Side-chain changes in a minibinder against a Chloroflexota oxidase domain

The starting design, an 81-residue minibinder, lay against a pyridoxamine 5'-phosphate oxidase N-terminal domain-containing protein from Chloroflexota. Binder helix 2 faced target Gln46 and Lys51, the following loop ran along target Gln28 to Pro31, and helix 3 met target Trp33, Trp92 and Phe108. All structures and binding effects here are model predictions, and experiments might show otherwise.

Target: MDAEALQAFLAQPHDAIISTNRVGKGAQLNPVWFIWDGESLLISTQKASAKYANIVRDPNISVIVNDPVTRAYVVAYGRAEIVGLERYPELWDATMEKYIPADKRQQFAEASWTQATQQASRVVIVLKPDKVVGRIWTAH

Starting design: MSFIEKVKKYFYELIKKGGLSYAEIFFKIYLLVDKELDDASDAQLFEILVAFYNLSKKGFSKSEPDKVLKEIVKILEEILR

The predicted pose of the binder on its target:
Amino acid sequence: MDAEALQAFLAQPHDAIISTNRVGKGAQLNPVWFIWDGESLLISTQKASAKYANIVRDPNISVIVNDPVTRAYVVAYGRAEIVGLERYPELWDATMEKYIPADKRQQFAEASWTQATQQASRVVIVLKPDKVVGRIWTAH
Amino acid sequence: MSFIEKVKKYFYELIKKGGLSYAEIFFKIYLLVDKELDDASDAQLFEILVAFYNLSKKGFSKSEPDKVLKEIVKILEEILR
Repeated sequence: MDAEALQAFLAQPHDAIISTNRVGKGAQLNPVWFIWDGESLLISTQKASAKYANIVRDPNISVIVNDPVTRAYVVAYGRAEIVGLERYPELWDATMEKYIPADKRQQFAEASWTQATQQASRVVIVLKPDKVVGRIWTAH
Repeated sequence: MSFIEKVKKYFYELIKKGGLSYAEIFFKIYLLVDKELDDASDAQLFEILVAFYNLSKKGFSKSEPDKVLKEIVKILEEILR
């Protein structure tokens, strides 16, 4: 897989779907926002969330990023590491910049109480994949 | 019990406990959504967070909690639909 094409695809604001394991049931799937830092998928989540509890119990996860328009997709497999937000101090702002349209960012800035509270309750899921598969286009 | 019934029960517990602003109550309810709904997306969760922030600015009285809960349920039903 071409590394430059992978970087360009993962920089686009597609939702990822994260798969986390449940005991005795099919996997839990959630649409999530992520940042690719060139090596790892970075996903901020609440400690209260079911996906956090699932990862603490079983850190084996899978992530798919799919563009339904071009039909490009990437699947990443590996073991998640859970780290504090201090390891990635710019992650919150980078995520908002990637996923929140420019004409709506003032609304999120006006919700400033949420940022301080969010940092106290959040962790980062770090997936450095041991396997990446998919189909991405190098068009243009 | 239904997710909305859990929200209503938790809201009244937080009101009865006292000592919390509506902004603090709404954030705790937001965390309950993230905890209880397996299929919630980050997009939905951020929409709820913004809607709850905006609701916290309307200056509701603690003497009329049923009115506030009605607004919370409306927001959740619209976004999680």

Each candidate was made from the best design so far, called the parent, and compared with it. Changed residues belong to the binder, and their partners to the target.

1. In p.Tyr30Glu/p.Asp34Arg/p.Leu49Phe, the replaced Asp34 had formed a salt bridge with target Lys51, while Tyr30 had grazed Gln46 and Arg122, and Leu49 had grazed Trp113 and Gln118. The predicted outcome was a large loss of binding. No reliable pose emerged, possibly because arginine repelled Lys51.

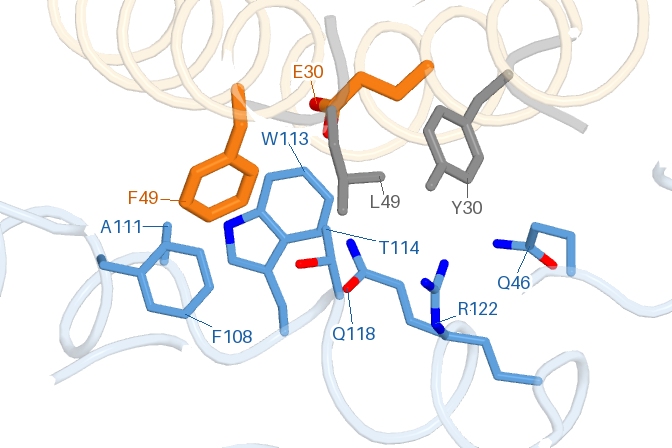
The changes p.Leu49Phe/p.Tyr30Glu appear near target Gln46, Trp113 and Arg122, with old side chains gray, new ones orange and target residues blue. Dashes in these pictures mark polar contacts in a single prediction; only those that persist from model to model count as bonds in the text.

2. Candidate p.Asp34Arg/p.Lys35Gly/p.Leu49Asn altered the same salt bridge, the marginal Leu49, and Lys35, which had brushed target Ala48 to Ala50. The prediction was a severe impairment. The binder found no dependable placement; charge reversal was again suspect, though glycine might also have loosened helix 2.

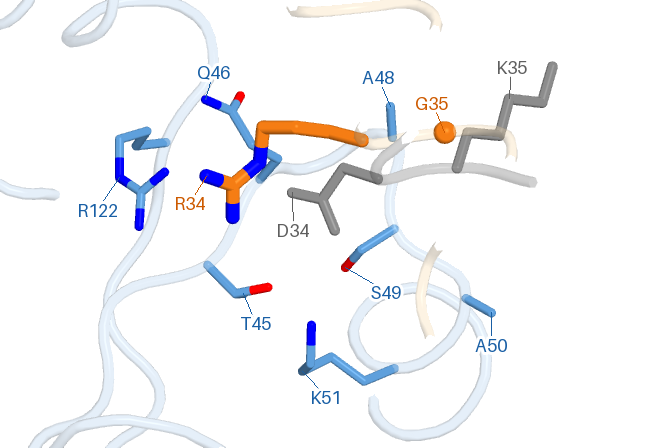
The changes p.Asp34Arg/p.Lys35Gly appear beside target Ser49 and Lys51.

3. Before p.Ala40Glu/p.Asp42Tyr, loop residue Ala40 had hydrogen-bonded through its backbone to target Asn30, and Asp42, in helix 3, to the backbones of Pro31 and Trp33. The pair was predicted to impair binding. The pose shifted, with Glu40 forming salt bridges to Lys51 and Arg122, and Tyr42 reaching Trp92 and Met96. These contacts apparently did not repay the displacement.

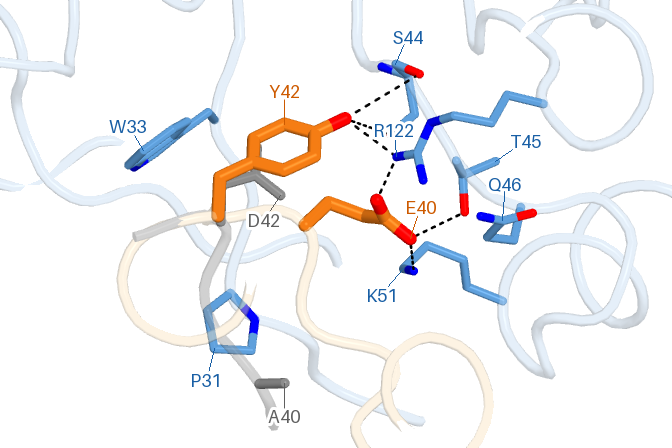
The changes p.Ala40Glu/p.Asp42Tyr appear near target Trp33, Lys51 and Arg122, with the old binder laid onto the new pose.

4. Candidate p.Lys35Arg/p.Ser41Gln/p.Phe46Gln replaced the peripheral Lys35, Ser41 against target Pro31, and Phe46, which had nestled among target Trp33, Trp92, Met96 and Phe108. Predicted binding fell far below the parent's. No convincing complex formed, plausibly because a polar amide suited that hydrophobic pocket poorly.

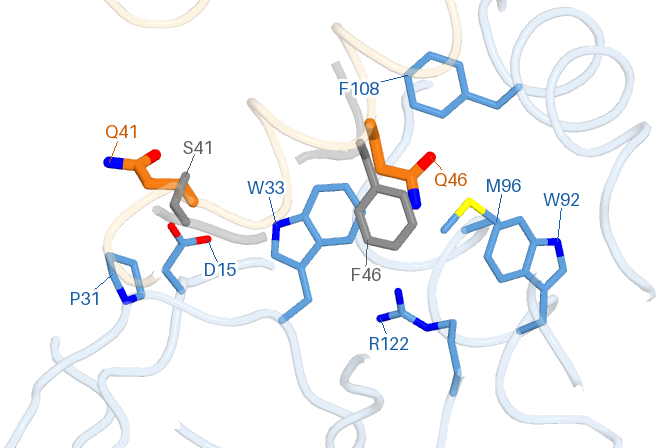
The changes p.Phe46Gln/p.Ser41Gln appear with target Pro31, Trp33, Trp92 and Phe108.

5. With p.Phe27Asp/p.Lys35Arg, helix 2 gave up a ring resting on target Thr117 and the lysine near Ala48. The computed outcome was no real change in binding. Asp27 only skimmed Thr114, Arg35 met Ala48, and binder Asp34 gained bonds to Gln46 and Arg122, which may have offset the missing ring.

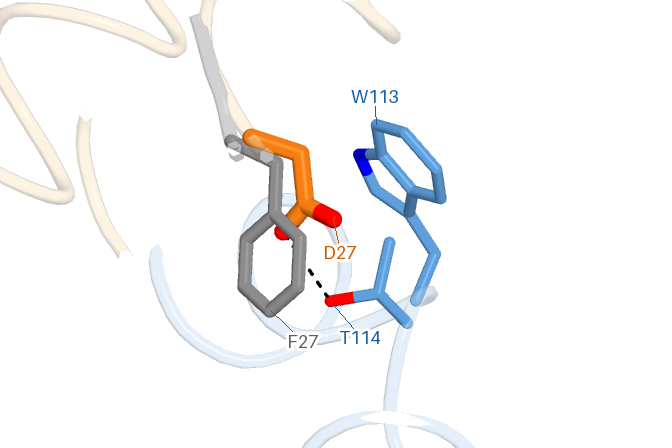
The change p.Phe27Asp appears near target Trp113 and Thr114, with the old binder laid onto the new pose.

6. Candidate p.Ser41Gly/p.Asp42Pro/p.Tyr53Phe altered the residues along target Pro31 to Trp33, plus Tyr53, which had hydrogen-bonded to the Glu110 backbone. It was predicted to be a wash. Gly41 kept faint contact, while Pro42 and Phe53 retained packing without the hydrogen bonds. Proline often suits the start of a helix, which may have compensated.

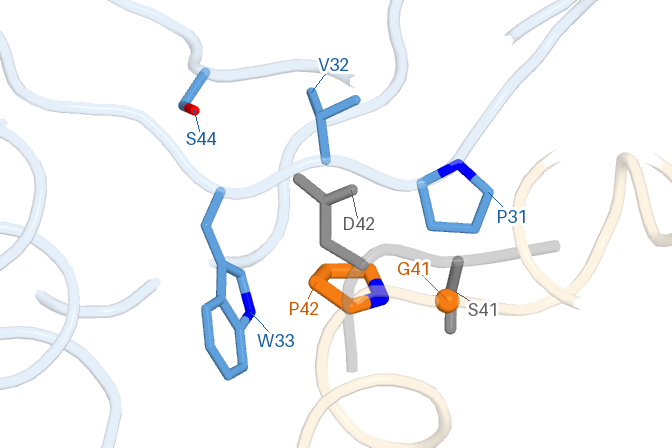
The changes p.Asp42Pro/p.Ser41Gly appear against target Pro31, Val32 and Trp33.

7. In p.Phe46Ile/p.Tyr53Lys, helix 3 surrendered the ring in the target's Trp92 pocket and the ring against Glu110, Ala111 and Trp113. This was expected to impair binding greatly. The pose was unresolved; branched isoleucine may have fitted the pocket badly, but the lysine could also have contributed.

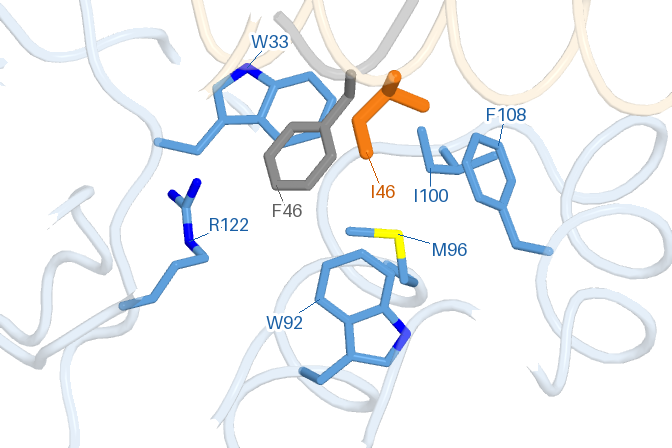
The change p.Phe46Ile appears among target Trp33, Trp92, Met96 and Phe108.

8. Candidate p.Leu31Gln/p.Asp34Lys replaced two helix 2 residues that had leaned on target Gln46, one also pairing with Lys51. Modelled binding was sharply down on the parent. No trustworthy pose remained, again suggesting that positive charge was unwelcome opposite Lys51.

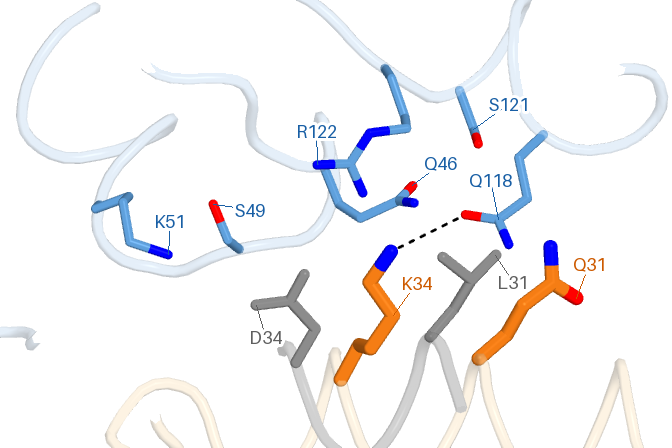
The changes p.Asp34Lys/p.Leu31Gln appear near target Gln46 and Lys51.

9. Candidate p.Ser21Thr/p.Leu37Val/p.Tyr53Ser changed two loop residues without lasting target contact, and the tyrosine bonded to target Glu110. The predicted outcome was essentially unchanged binding. Ser53 touched only Ala111, so neither the ring nor its hydroxyl seemed essential.

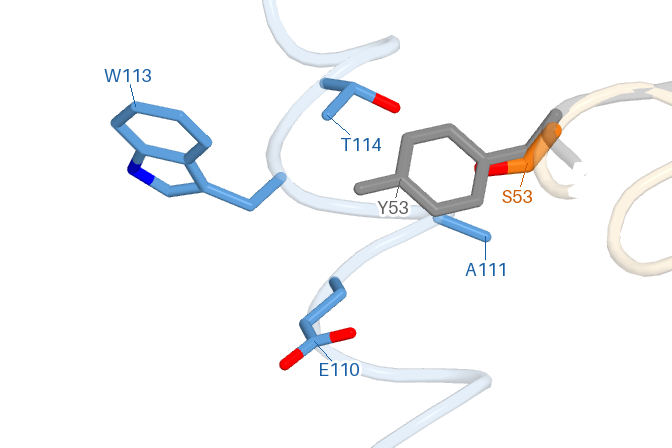
The change p.Tyr53Ser appears beside target Glu110 and Ala111.

10. In p.Phe27Tyr/p.Asp38Tyr/p.Asp42Ser, the old residues had respectively touched target Thr117, formed a salt bridge with Arg22, and bonded to Pro31 and Trp33. The computed verdict was impairment. Tyr27 and Ser42 preserved their contacts, while Tyr38 lost the salt bridge and reached Ala50. The contacts did not single out a cause.

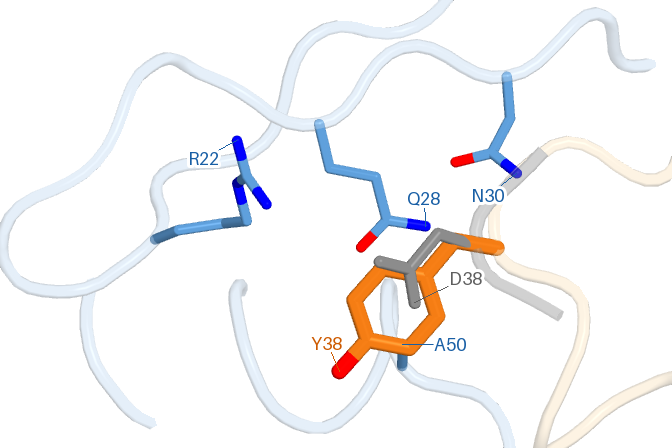
The change p.Asp38Tyr appears with target Arg22, Gln28, Asn30 and Ala50.

11. Candidate p.Tyr30Phe/p.Asp39Met/p.Leu49Met changed residues lying loosely by target Gln46, Leu29 to Pro31, and Trp113, respectively. It made no real difference to predicted binding. Met49 settled against Trp113 while the others stayed marginal, suggesting tolerant edges.

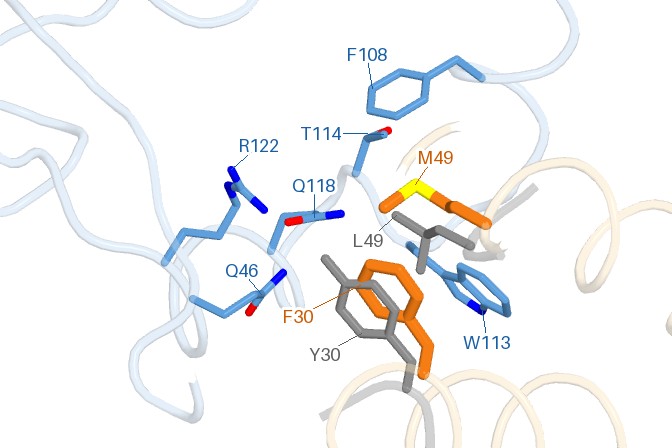
The changes p.Leu49Met/p.Tyr30Phe appear near target Gln46 and Trp113.

12. Candidate p.Leu31Ala/p.Asp34Ser shortened the side chains that had met target Gln46, Ser49 and Lys51. Predicted binding dropped relative to the parent. Ala31 lost steady contact and Ser34 scarcely reached Gln46, so packing and charge pairing probably mattered here even without added repulsion.

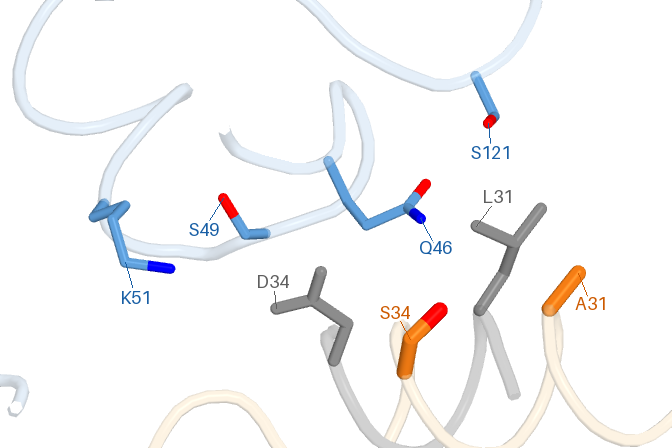
The changes p.Asp34Ser/p.Leu31Ala appear facing target Gln46, Ser49 and Lys51.

13. Before p.Phe27Leu/p.Leu31Met/p.Asp42Glu, the three positions had engaged target Thr117, Gln46, and Pro31 to Trp33. The computed outcome was a loss of binding. Leu27 added Gln118, Met31 made only glancing contacts, and Glu42 traded its hydrogen bonds for a salt bridge with Arg122. A looser fit at position 31 or 42 may have outweighed that bridge.

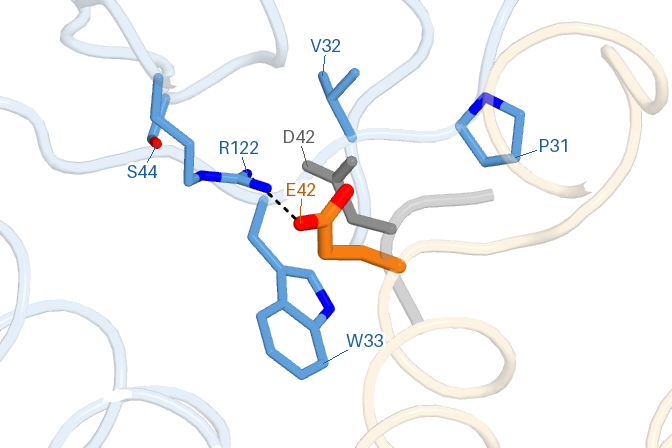
The change p.Asp42Glu appears with target Pro31, Trp33 and Arg122.

14. Candidate p.Ala23Gln/p.Leu31Phe/p.Ala43Lys enlarged residues that had grazed target Trp113 and rested on Gln46 and Trp33, respectively. Impairment was predicted. All kept their partners, and Phe31 added Ser121, leaving the decline unexplained by the contacts.

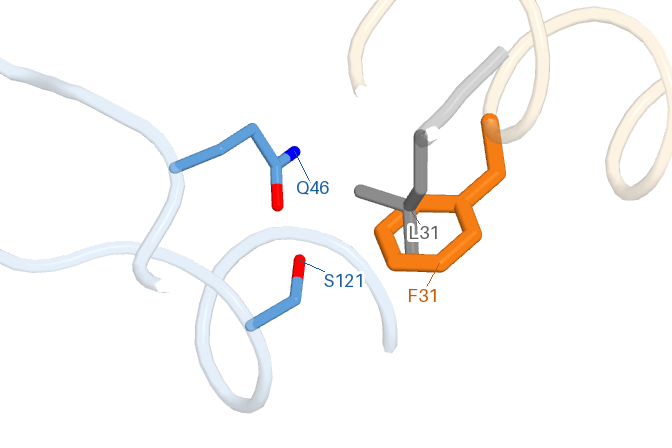
The change p.Leu31Phe appears beside target Gln46 and Ser121.

15. Candidate p.Phe46Ala/p.Leu49Tyr replaced the ring in the target's Trp92 pocket and the leucine skirting Trp113. It was predicted to weaken binding. Tyr49 hydrogen-bonded to Ala111 and Thr114, but Ala46 no longer reached Trp92 or Met96, and binder Asp42 lost its backbone bond to Pro31. New bonds at the rim apparently could not replace a filled pocket.

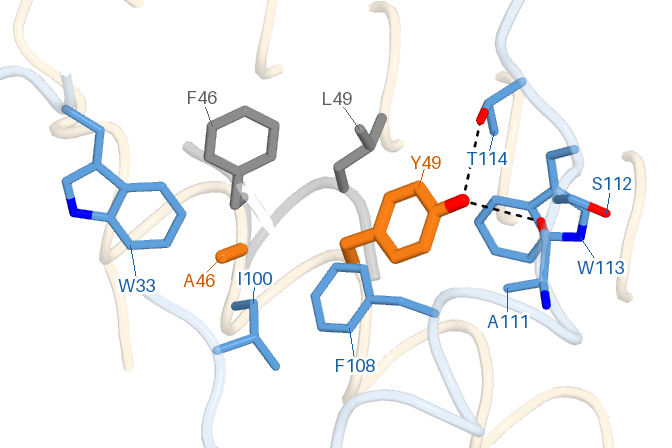
The changes p.Leu49Tyr/p.Phe46Ala appear with target Trp33, Phe108, Ala111 and Thr114.

16. In p.Ala23Glu/p.Asp38Phe, Ala23 had brushed target Trp113, and Asp38 had paired with Arg22 while its backbone bonded to Gln28 and Asn30. Predicted binding rose, and this candidate became the parent. Glu23 merely skimmed Gln115; Phe38 gave up the salt bridge but kept the backbone bonds and lay against Gln28. Nonpolar packing may have helped, although tyrosine here had accompanied a predicted loss alongside other changes.

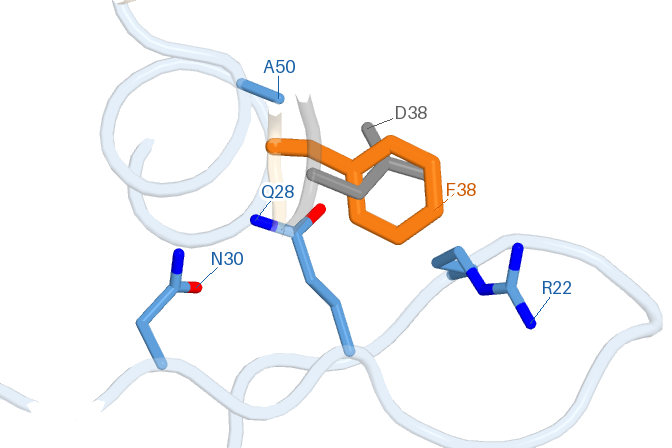
The change p.Asp38Phe appears with target Arg22, Gln28, Asn30 and Ala50.

17. Candidate p.Glu23His/p.Phe27Leu/p.Leu31Gln altered the new parent's helix 2, where these residues had grazed target Gln115, covered Thr117 and Gln118, and met Gln46. The modelled outcome was a large loss of binding. His23 and Leu27 moved onto Trp113, Gln31 lost steady contact, and binder Ala40 lost its bond to Asn30. Every replacement of Leu31 had accompanied a predicted decline, suggesting that leucine helped seat the helix.

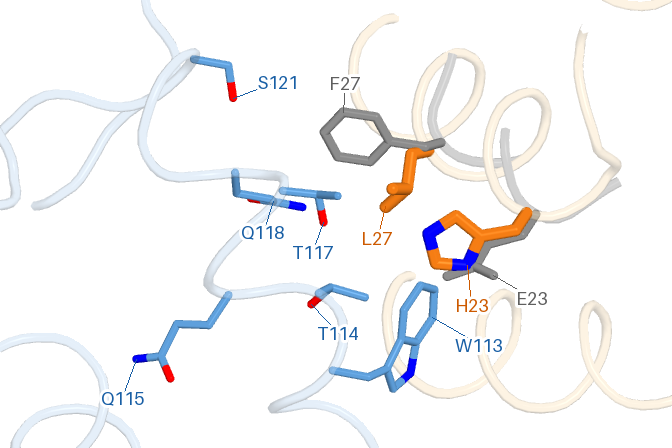
The changes p.Phe27Leu/p.Glu23His appear near target Trp113, Thr114 and Thr117.

18. Candidate p.Phe38Asp/p.Asn54Asp replaced the ring against target Gln28 and a helix 3 residue just reaching Gln107. The result was a predicted impairment. Asp54 stayed marginal, Asp38 regained no salt bridge, and the loop lost backbone bonds from position 38 to Gln28 and from Ala40 to Asn30. This supported a role for Phe38 without isolating it.

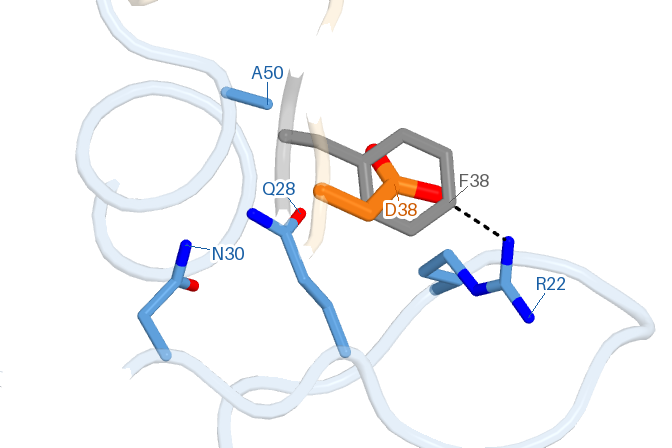
The change p.Phe38Asp appears with target Arg22, Gln28 and Asn30.

19. In p.Lys35Arg/p.Asp39Gly/p.Ala40Ile, Lys35 had brushed target Ala48, Asp39 had skirted Leu29 to Pro31, and Ala40 had bonded to Asn30. The changes were predicted to improve binding greatly, and were kept. Arg35 and Gly39 remained peripheral, Ile40 retained the backbone bond, and binder Phe38 gained contact with Ala50. Such modest differences did not explain the size of the computed gain, though glycine's freedom and isoleucine's preference for extended backbones may have helped the loop fit.

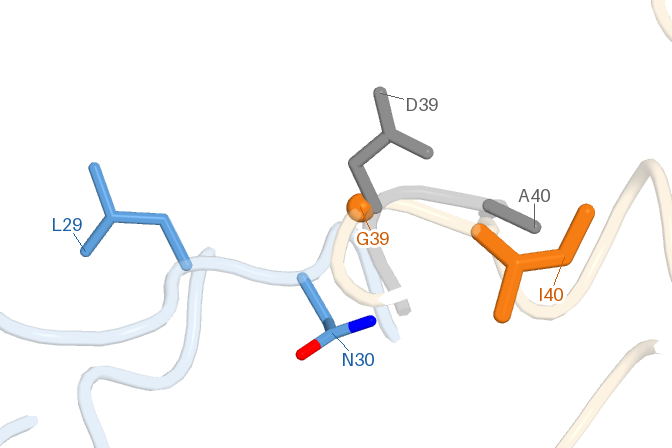
The changes p.Asp39Gly/p.Ala40Ile appear beside target Leu29 and Asn30.

The best design overall was candidate 19, carrying p.Ala23Glu/p.Lys35Arg/p.Asp38Phe/p.Asp39Gly/p.Ala40Ile. It was predicted to bind far better than the starting design, through a confidently modelled interface.

Final design: MSFIEKVKKYFYELIKKGGLSYEEIFFKIYLLVDRELFGISDAQLFEILVAFYNLSKKGFSKSEPDKVLKEIVKILEEILR

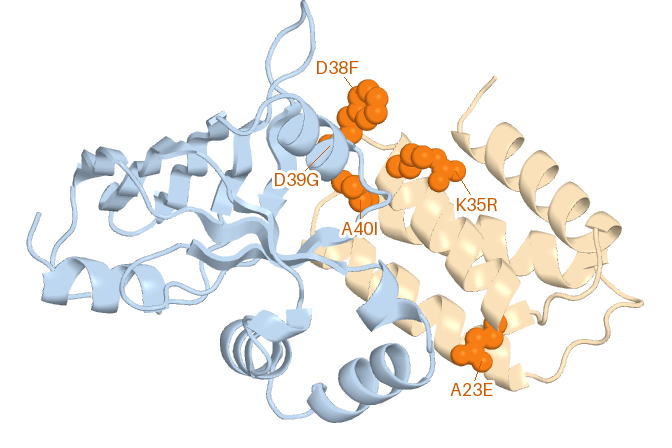
The final complex shows the target in pale blue, the binder in pale orange, and side chains differing from the start as orange spheres.

The predictions favored a binder with an acid at position 34 opposite target Lys51, leucine at 31 against target Gln46, and phenylalanine at 46 among target Trp33, Trp92 and Phe108. Between these sites, they favored a loop whose backbone bonded to target Gln28 and Asn30, best with Phe38, Gly39 and Ile40 and accompanied by Arg35, although none was tested alone. Position 42, against target Pro31 to Trp33, fared best with aspartate or proline. Binder positions 27, 30, 49 and 53 tolerated some variation. The predictions argued against positive charge at 34, smaller or polar residues at 46, replacement of Leu31, and new salt bridges gained by displacing the loop.